# Redesigning a minibinder against a SAM domain-containing protein

The target is a SAM domain-containing protein from Euteleostomi.

Target sequence: MRLTSGSETEDPVTPELSSGTVEEWLEAIKMGQYKEHFSNAGYVTLDSVIYINSSDLGNMGVTLVGHQKKILTSIQSLQTQGTHVQV

Starting binder sequence: DLAFSANLSARDLRILRSIYRRRDRFVEAFTGASSPRQKERLANAFFLELLRFERQNPVLKRYIERIEDAVLEMVDENIDWAKLFAEEGQ

Both the structures and the binding effects described here are computed predictions; nothing was measured.

## Helix 2, the N-terminal loop and helix 4

The first mutant carried the substitution Leu51Ile, in helix 2 of the binder. Predicted binding was improved, and Ile51 became part of the parent sequence. Leu51 had packed against the target's Lys69. Ile51 made only light contact with Lys69 and with the target's Val65. Both side chains are hydrophobic and of the same size, differing only in where they branch, and the contacts do not explain the gain.

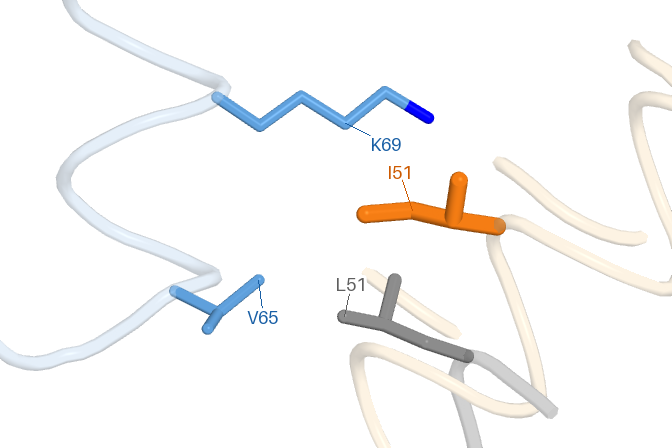
Close-up of Leu51Ile, with the old side chain in gray, the new one in orange and the target's Val65 and Lys69 in blue. Each close-up shows one of several predicted models, with close polar atoms joined by dashes; the text goes by what most predictions agree on, which may be fewer bonds.

The next mutant tested Glu40Tyr, also in helix 2. It was predicted to destabilize the complex, so Glu40 stayed. Glu40 had hydrogen-bonded to the target's Thr63 and packed against it. Tyr40 kept a hydrogen bond to Thr63 but packed against the target's Leu64 instead. Elsewhere, the binder's Asn44 lost its hydrogen bond to the backbone of Thr63, and Glu68 no longer packed against the target's Lys69. The bulkier aromatic ring may have disturbed these neighbors.

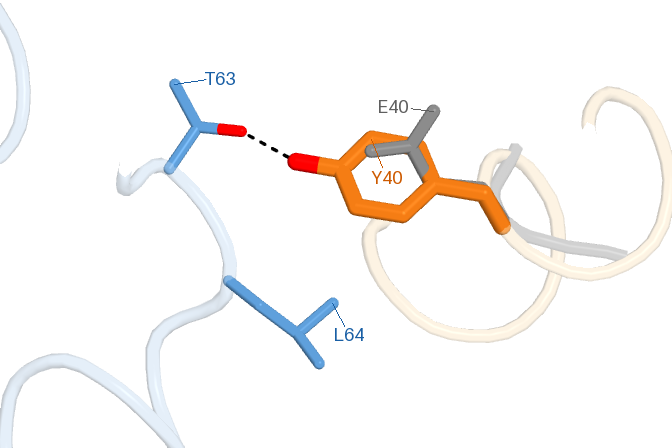
Close-up of Glu40Tyr beside the target's Thr63 and Leu64, with the old binder laid onto the new pose.

Ala6Pro changed a loop residue near the start of the binder. Predicted binding was essentially unchanged, and the parent sequence kept Ala6. Neither side chain had a steady contact with the target, which fits a substitution with little influence on the interface.

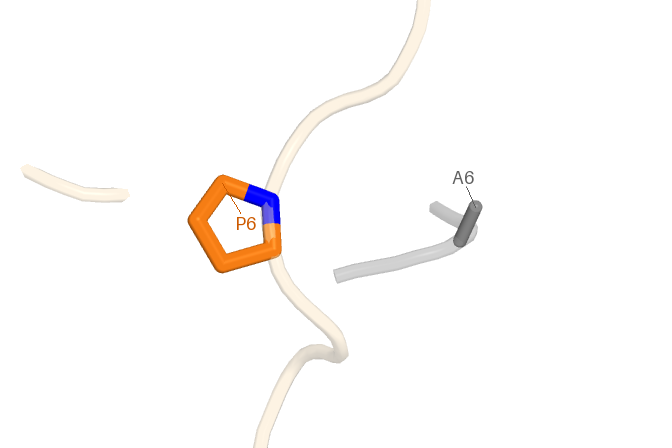
Close-up of Ala6Pro, with the old binder laid onto the new pose and no target residue close enough to be drawn.

A triple mutant then combined Glu40Asp and Leu48Phe in helix 2 with Phe85Ile in helix 4. It came out far behind in the prediction, and none of the three was kept. In the parent sequence, Glu40 bonded to and packed against the target's Thr63, Leu48 packed against Val65, and Phe85 lay against Gln33, Tyr34 and His37. The mutant's modelled placement on the target was too uncertain for its new contacts to be read. The loss therefore belongs to the set, and no single substitution can be blamed.

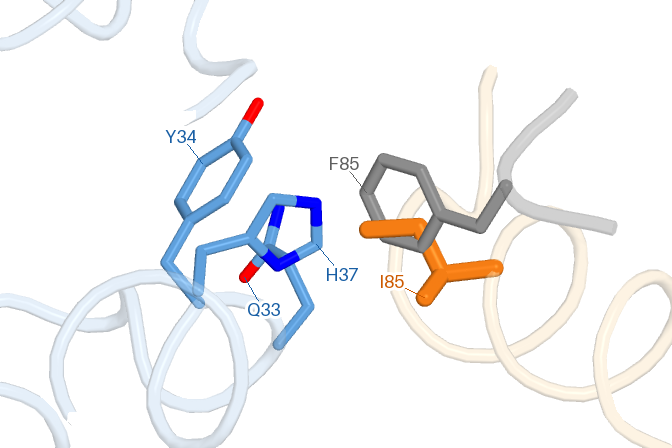
Close-up of Phe85Ile beside the target's Gln33, Tyr34 and His37.

## Helix 3 and position 40

Leu72Ser replaced a hydrophobic residue in helix 3 with a small polar one. Predicted binding was strongly reduced, and Leu72 was retained. Leu72 had packed against the target's Gly66, His67 and Lys70, whereas Ser72 offered only a hydrogen bond to Lys70. Nearby, the binder's Phe47 lost its packing against the target's Leu64, while Glu40 gained some there. The likely reason is that serine is too small and polar to replace the hydrophobic contact leucine had made.

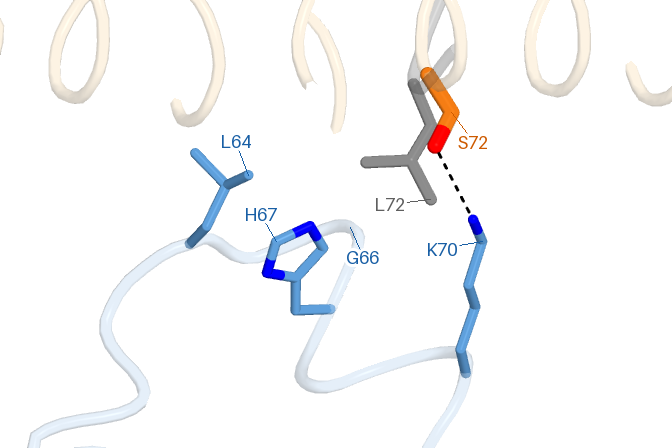
Close-up of Leu72Ser beside the target's Leu64, Gly66, His67 and Lys70.

The same position was then given a different side chain, in the mutant Leu72Val. By the score it was far superior, and Val72 joined Ile51 in the parent sequence. Val72 still packed against the target's Gly66 and Lys70, though the contact Leu72 had made with His67 was gone. Valine is smaller than leucine but remains hydrophobic, which may suit this spot. The contact list alone, shorter by one, does not account for so large a gain.

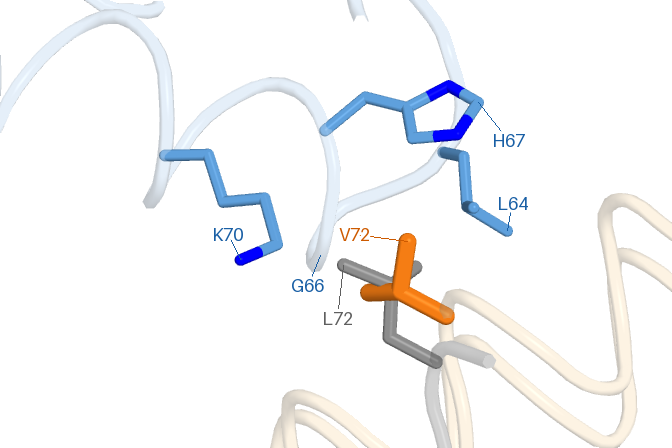
Close-up of Leu72Val beside the target's Leu64, Gly66, His67 and Lys70.

Glu40Tyr was tried again, now alongside Ile51 and Val72. The mutant was strongly inferior by the score, and Glu40 stayed in place. In this parent sequence, Glu40 bonded to the target's Thr63, packed against it, and also bonded to the backbone of Leu64. Tyr40 kept all of these, and added a hydrogen bond to the backbone of Thr63 and packing against Leu64. More contacts did not bring better predicted binding, and the contacts do not show why.

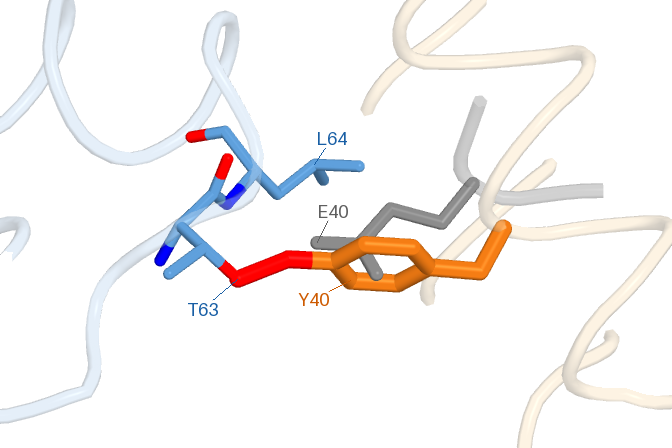
Close-up of Glu40Tyr beside the target's Thr63 and Leu64.

Asp76Glu lengthened an acidic side chain in helix 3 without changing its charge. It was predicted to destabilize the complex severely, so Asp76 was kept. Both residues hydrogen-bonded to the target's His67. The surroundings shifted, however: the binder's Phe47 moved its packing from the target's Leu64 to Lys69, Ile51 gained packing against Lys69, and Trp81 lost its contact with Gln33. Glu40 exchanged its hydrogen bond to the backbone of Leu64 for packing against that residue. Since charge and hydrogen bond were preserved, the extra length is the likeliest cause.

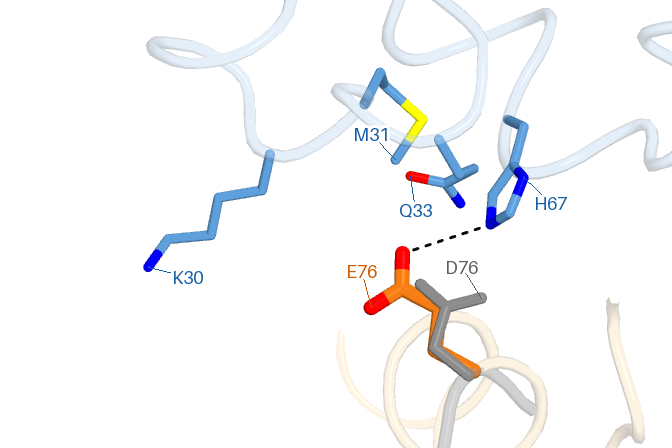
Close-up of Asp76Glu beside the target's Lys30, Met31, Gln33 and His67.

## Helices 3 and 4, and the Thr63–Leu64 edge

The next mutant joined three substitutions: Glu68Asn in helix 3, with Phe85Glu and Gly89Ala in helix 4. Predicted binding was improved, and all three entered the parent sequence. Glu68 had packed against the target's Lys69 and formed a salt bridge with it. Asn68 kept the packing but replaced the salt bridge with a hydrogen bond to the backbone of Gly66. Phe85 had packed against Gln33, Tyr34 and His37, while Glu85 hydrogen-bonded to His37. Position 89 had no steady contact before or after.

Around them, the binder's Glu73 gained a salt bridge with the target's Lys30, and Val72 regained contact with His67. Asp69 traded its salt bridge with Lys70 for packing, and Glu40 lost its bond to the backbone of Leu64. Polar side chains may suit the mixed surface here, but the three changes came together and cannot be credited separately.

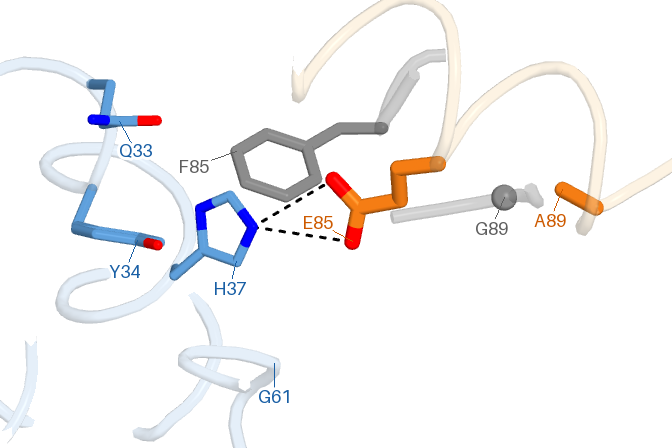
Close-up of Phe85Glu and Gly89Ala beside the target's Gln33, Tyr34, His37 and Gly61.

Another triple mutant combined Glu40Tyr and Phe47Ala, both in helix 2, with Glu88Leu in helix 4. It fell far behind in the prediction, and the parent sequence was unchanged. Tyr40 kept the bond to the target's Thr63 and added one to its backbone, plus packing against Leu64. Phe47 had packed against Leu64, Val65 and Gly66, but Ala47 reached only Val65, as expected of a much smaller side chain. Position 88 had no steady contact in either version. Elsewhere, Val75 lost its packing against Leu64 and Glu85 its bond to His37, despite new contacts from Ile51, Glu65 and Asp69 to Lys69, Thr73 and Lys70 respectively. The shares of the three substitutions could not be separated.

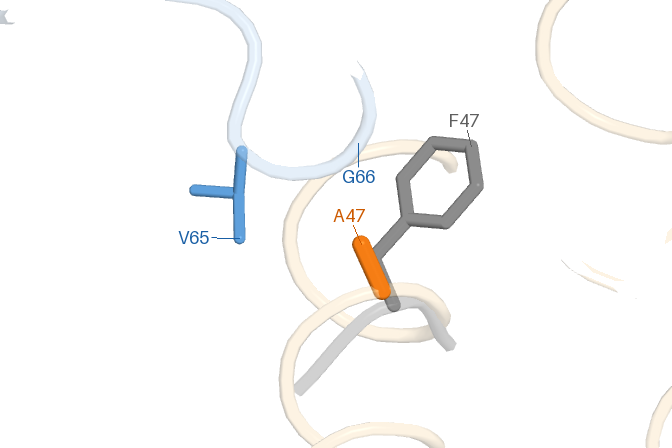
Close-up of Phe47Ala beside the target's Val65 and Gly66, with the old binder laid onto the new pose.

Glu40Tyr was next made alone in this same parent sequence. Predicted binding was reduced, though less severely than in the triple mutant, and Glu40 remained. Tyr40 again bonded to Thr63 and its backbone, and packed against Thr63 and Leu64. As in the triple mutant, Val75 lost its contact with the target's Leu64 and Glu85 its hydrogen bond to His37. Gains at position 40 thus came with losses elsewhere, which may be part of the cost.

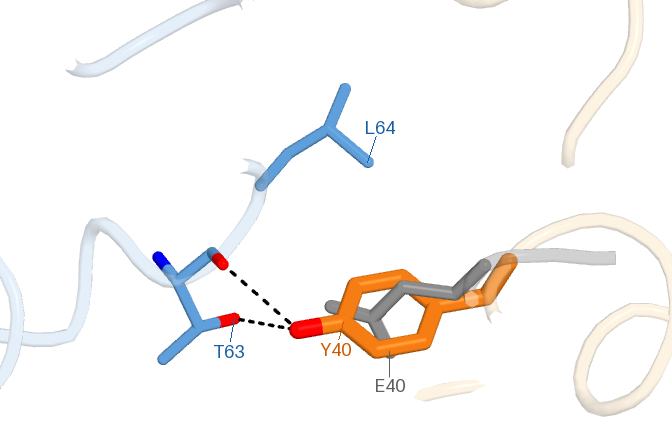
Close-up of Glu40Tyr beside the target's Thr63 and Leu64.

Ser9Thr, in the N-terminal loop, was then combined with Glu40Tyr and with Trp81Leu in helix 4. The complex was predicted to be strongly destabilized, and nothing was carried forward. Position 9 lacked steady contact throughout, and Tyr40 made the same contacts as it had alone. Trp81 had packed against the target's Leu64 and His67; Leu81 only grazed these two and Gln33. Tyrosine alone had cost less, so the other two substitutions probably added to the loss. The smaller, non-aromatic Leu81 is a plausible contributor, but this mutant does not prove it.

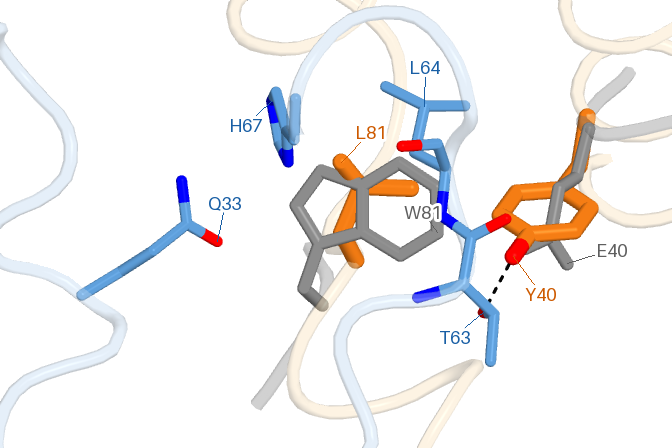
Close-up of Trp81Leu and Glu40Tyr beside the target's Gln33, Thr63, Leu64 and His67.

## Helix 4 and the outlying positions

Tyr20Glu in helix 1, Glu65Asn in helix 3 and Trp81Leu in helix 4 made up the next mutant. It was inferior by the score, and the parent sequence stood. Position 20 had no steady contact with the target. Glu65 had lightly touched Lys69 and Thr73, while Asn65 hydrogen-bonded to Lys69. Leu81 again made only slight contact, this time with Gln33, Tyr34 and His67. The weaker packing at position 81 may have contributed, though three changes were made at once.

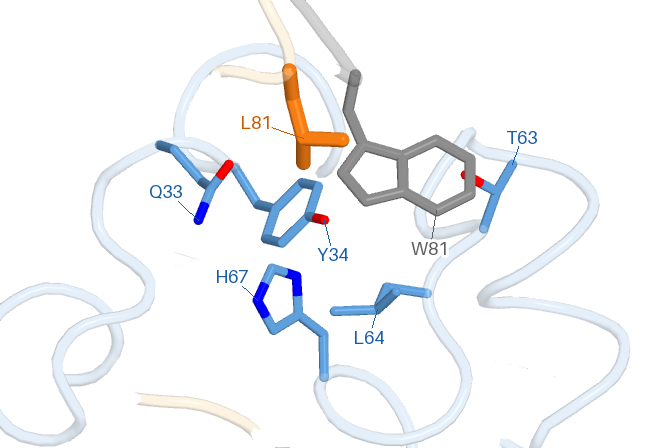
Close-up of Trp81Leu beside the target's Gln33, Tyr34, Thr63, Leu64 and His67.

Glu65Asn was then tested alone. Predicted binding was about the same, and Glu65 was kept. Asn65 formed the same hydrogen bond to the target's Lys69 in place of glutamate's light contacts, an exchange that seems roughly even. The loss in the preceding triple mutant therefore probably came from Tyr20Glu, Trp81Leu or both.

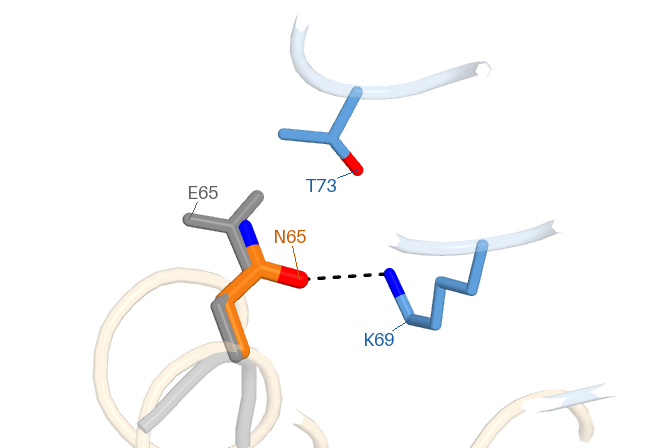
Close-up of Glu65Asn beside the target's Lys69 and Thr73.

Glu88Leu, in helix 4, was also made by itself. The mutant came out far behind in the prediction, and Glu88 stayed. Neither side chain had a steady contact with the target, so the contacts do not explain the result. The substitution did remove a negative charge from a binder facing several target lysines, which may matter at longer range. It could also account for much of the loss seen when it was combined with Glu40Tyr and Phe47Ala.

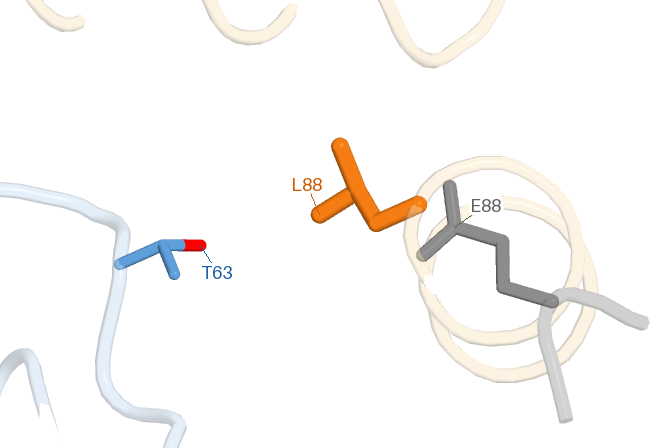
Close-up of Glu88Leu near the target's Thr63, with the old binder laid onto the new pose.

A further mutant combined Ala3Phe and Ser35Thr, both in loops, with Leu48Arg in helix 2. Predicted binding was unchanged, and the parent sequence was kept as it was. Positions 3 and 35 had no steady contact in either version. Leu48 and Arg48 both packed against the target's Val65, perhaps because the carbon chain of arginine can still make hydrophobic contact. Small effects that cancelled one another cannot be excluded.

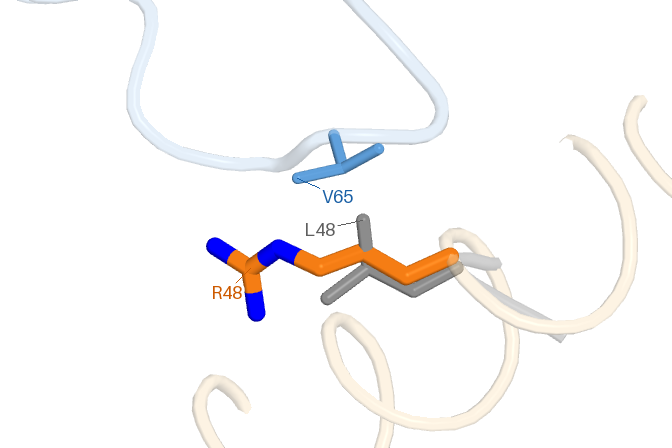
Close-up of Leu48Arg beside the target's Val65.

## What this target wants from a binder

The best design overall carried Leu51Ile, Glu68Asn, Leu72Val, Phe85Glu and Gly89Ala, and its predicted binding was far better than that of the starting sequence.

Final binder sequence: DLAFSANLSARDLRILRSIYRRRDRFVEAFTGASSPRQKERLANAFFLELIRFERQNPVLKRYIERINDAVVEMVDENIDWAKLEAEEAQ

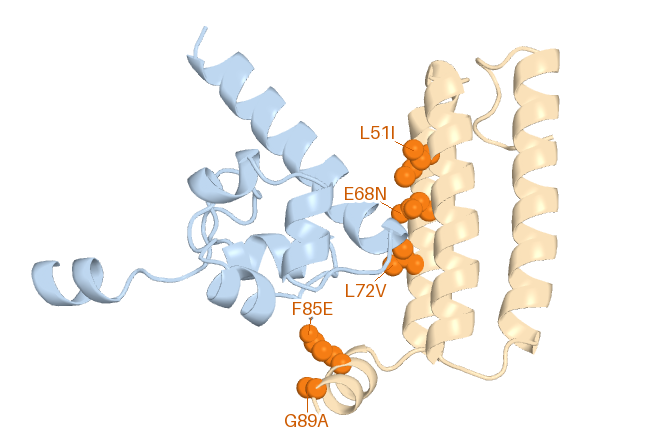
The whole final complex, with the target in pale blue, the binder in pale orange and the side chains that differ from the start as orange spheres.

The predictions favor a hydrophobic center flanked by polar and acidic side chains. In the final model, the binder's Phe47, Leu48, Val72, Val75 and Trp81 cover the target's Leu64 to His67, with Val72 also reaching Lys70. Position 72 gave the clearest lesson: valine was preferred to leucine, and serine was strongly disfavored. Isoleucine was favored over leucine at position 51. A large aromatic residue at 81 looks worth keeping, although leucine there was tested only in combinations. The same caution applies to alanine at 47.

Around that center, Glu40 and Asn44 hydrogen-bond at Thr63, Glu54 and Glu73 form salt bridges with Lys69 and Lys30, and Asp76 and Glu85 bond to His67 and His37. Glutamate is favored at 40, where tyrosine alone lost in three different parent sequences despite keeping its bond to Thr63. Aspartate is favored at 76, where glutamate was too costly. Asn68, Glu85 and Ala89 are supported only as a set.

Position 65 accepted either glutamate or asparagine, and Ala6Pro made little difference. Distance from the target did not guarantee tolerance, however: leucine at 88 is best avoided, even though that position makes no steady contact. Nor did added contacts guarantee a gain, so a new side chain should be judged by what it does to its neighbors as well as by what it touches.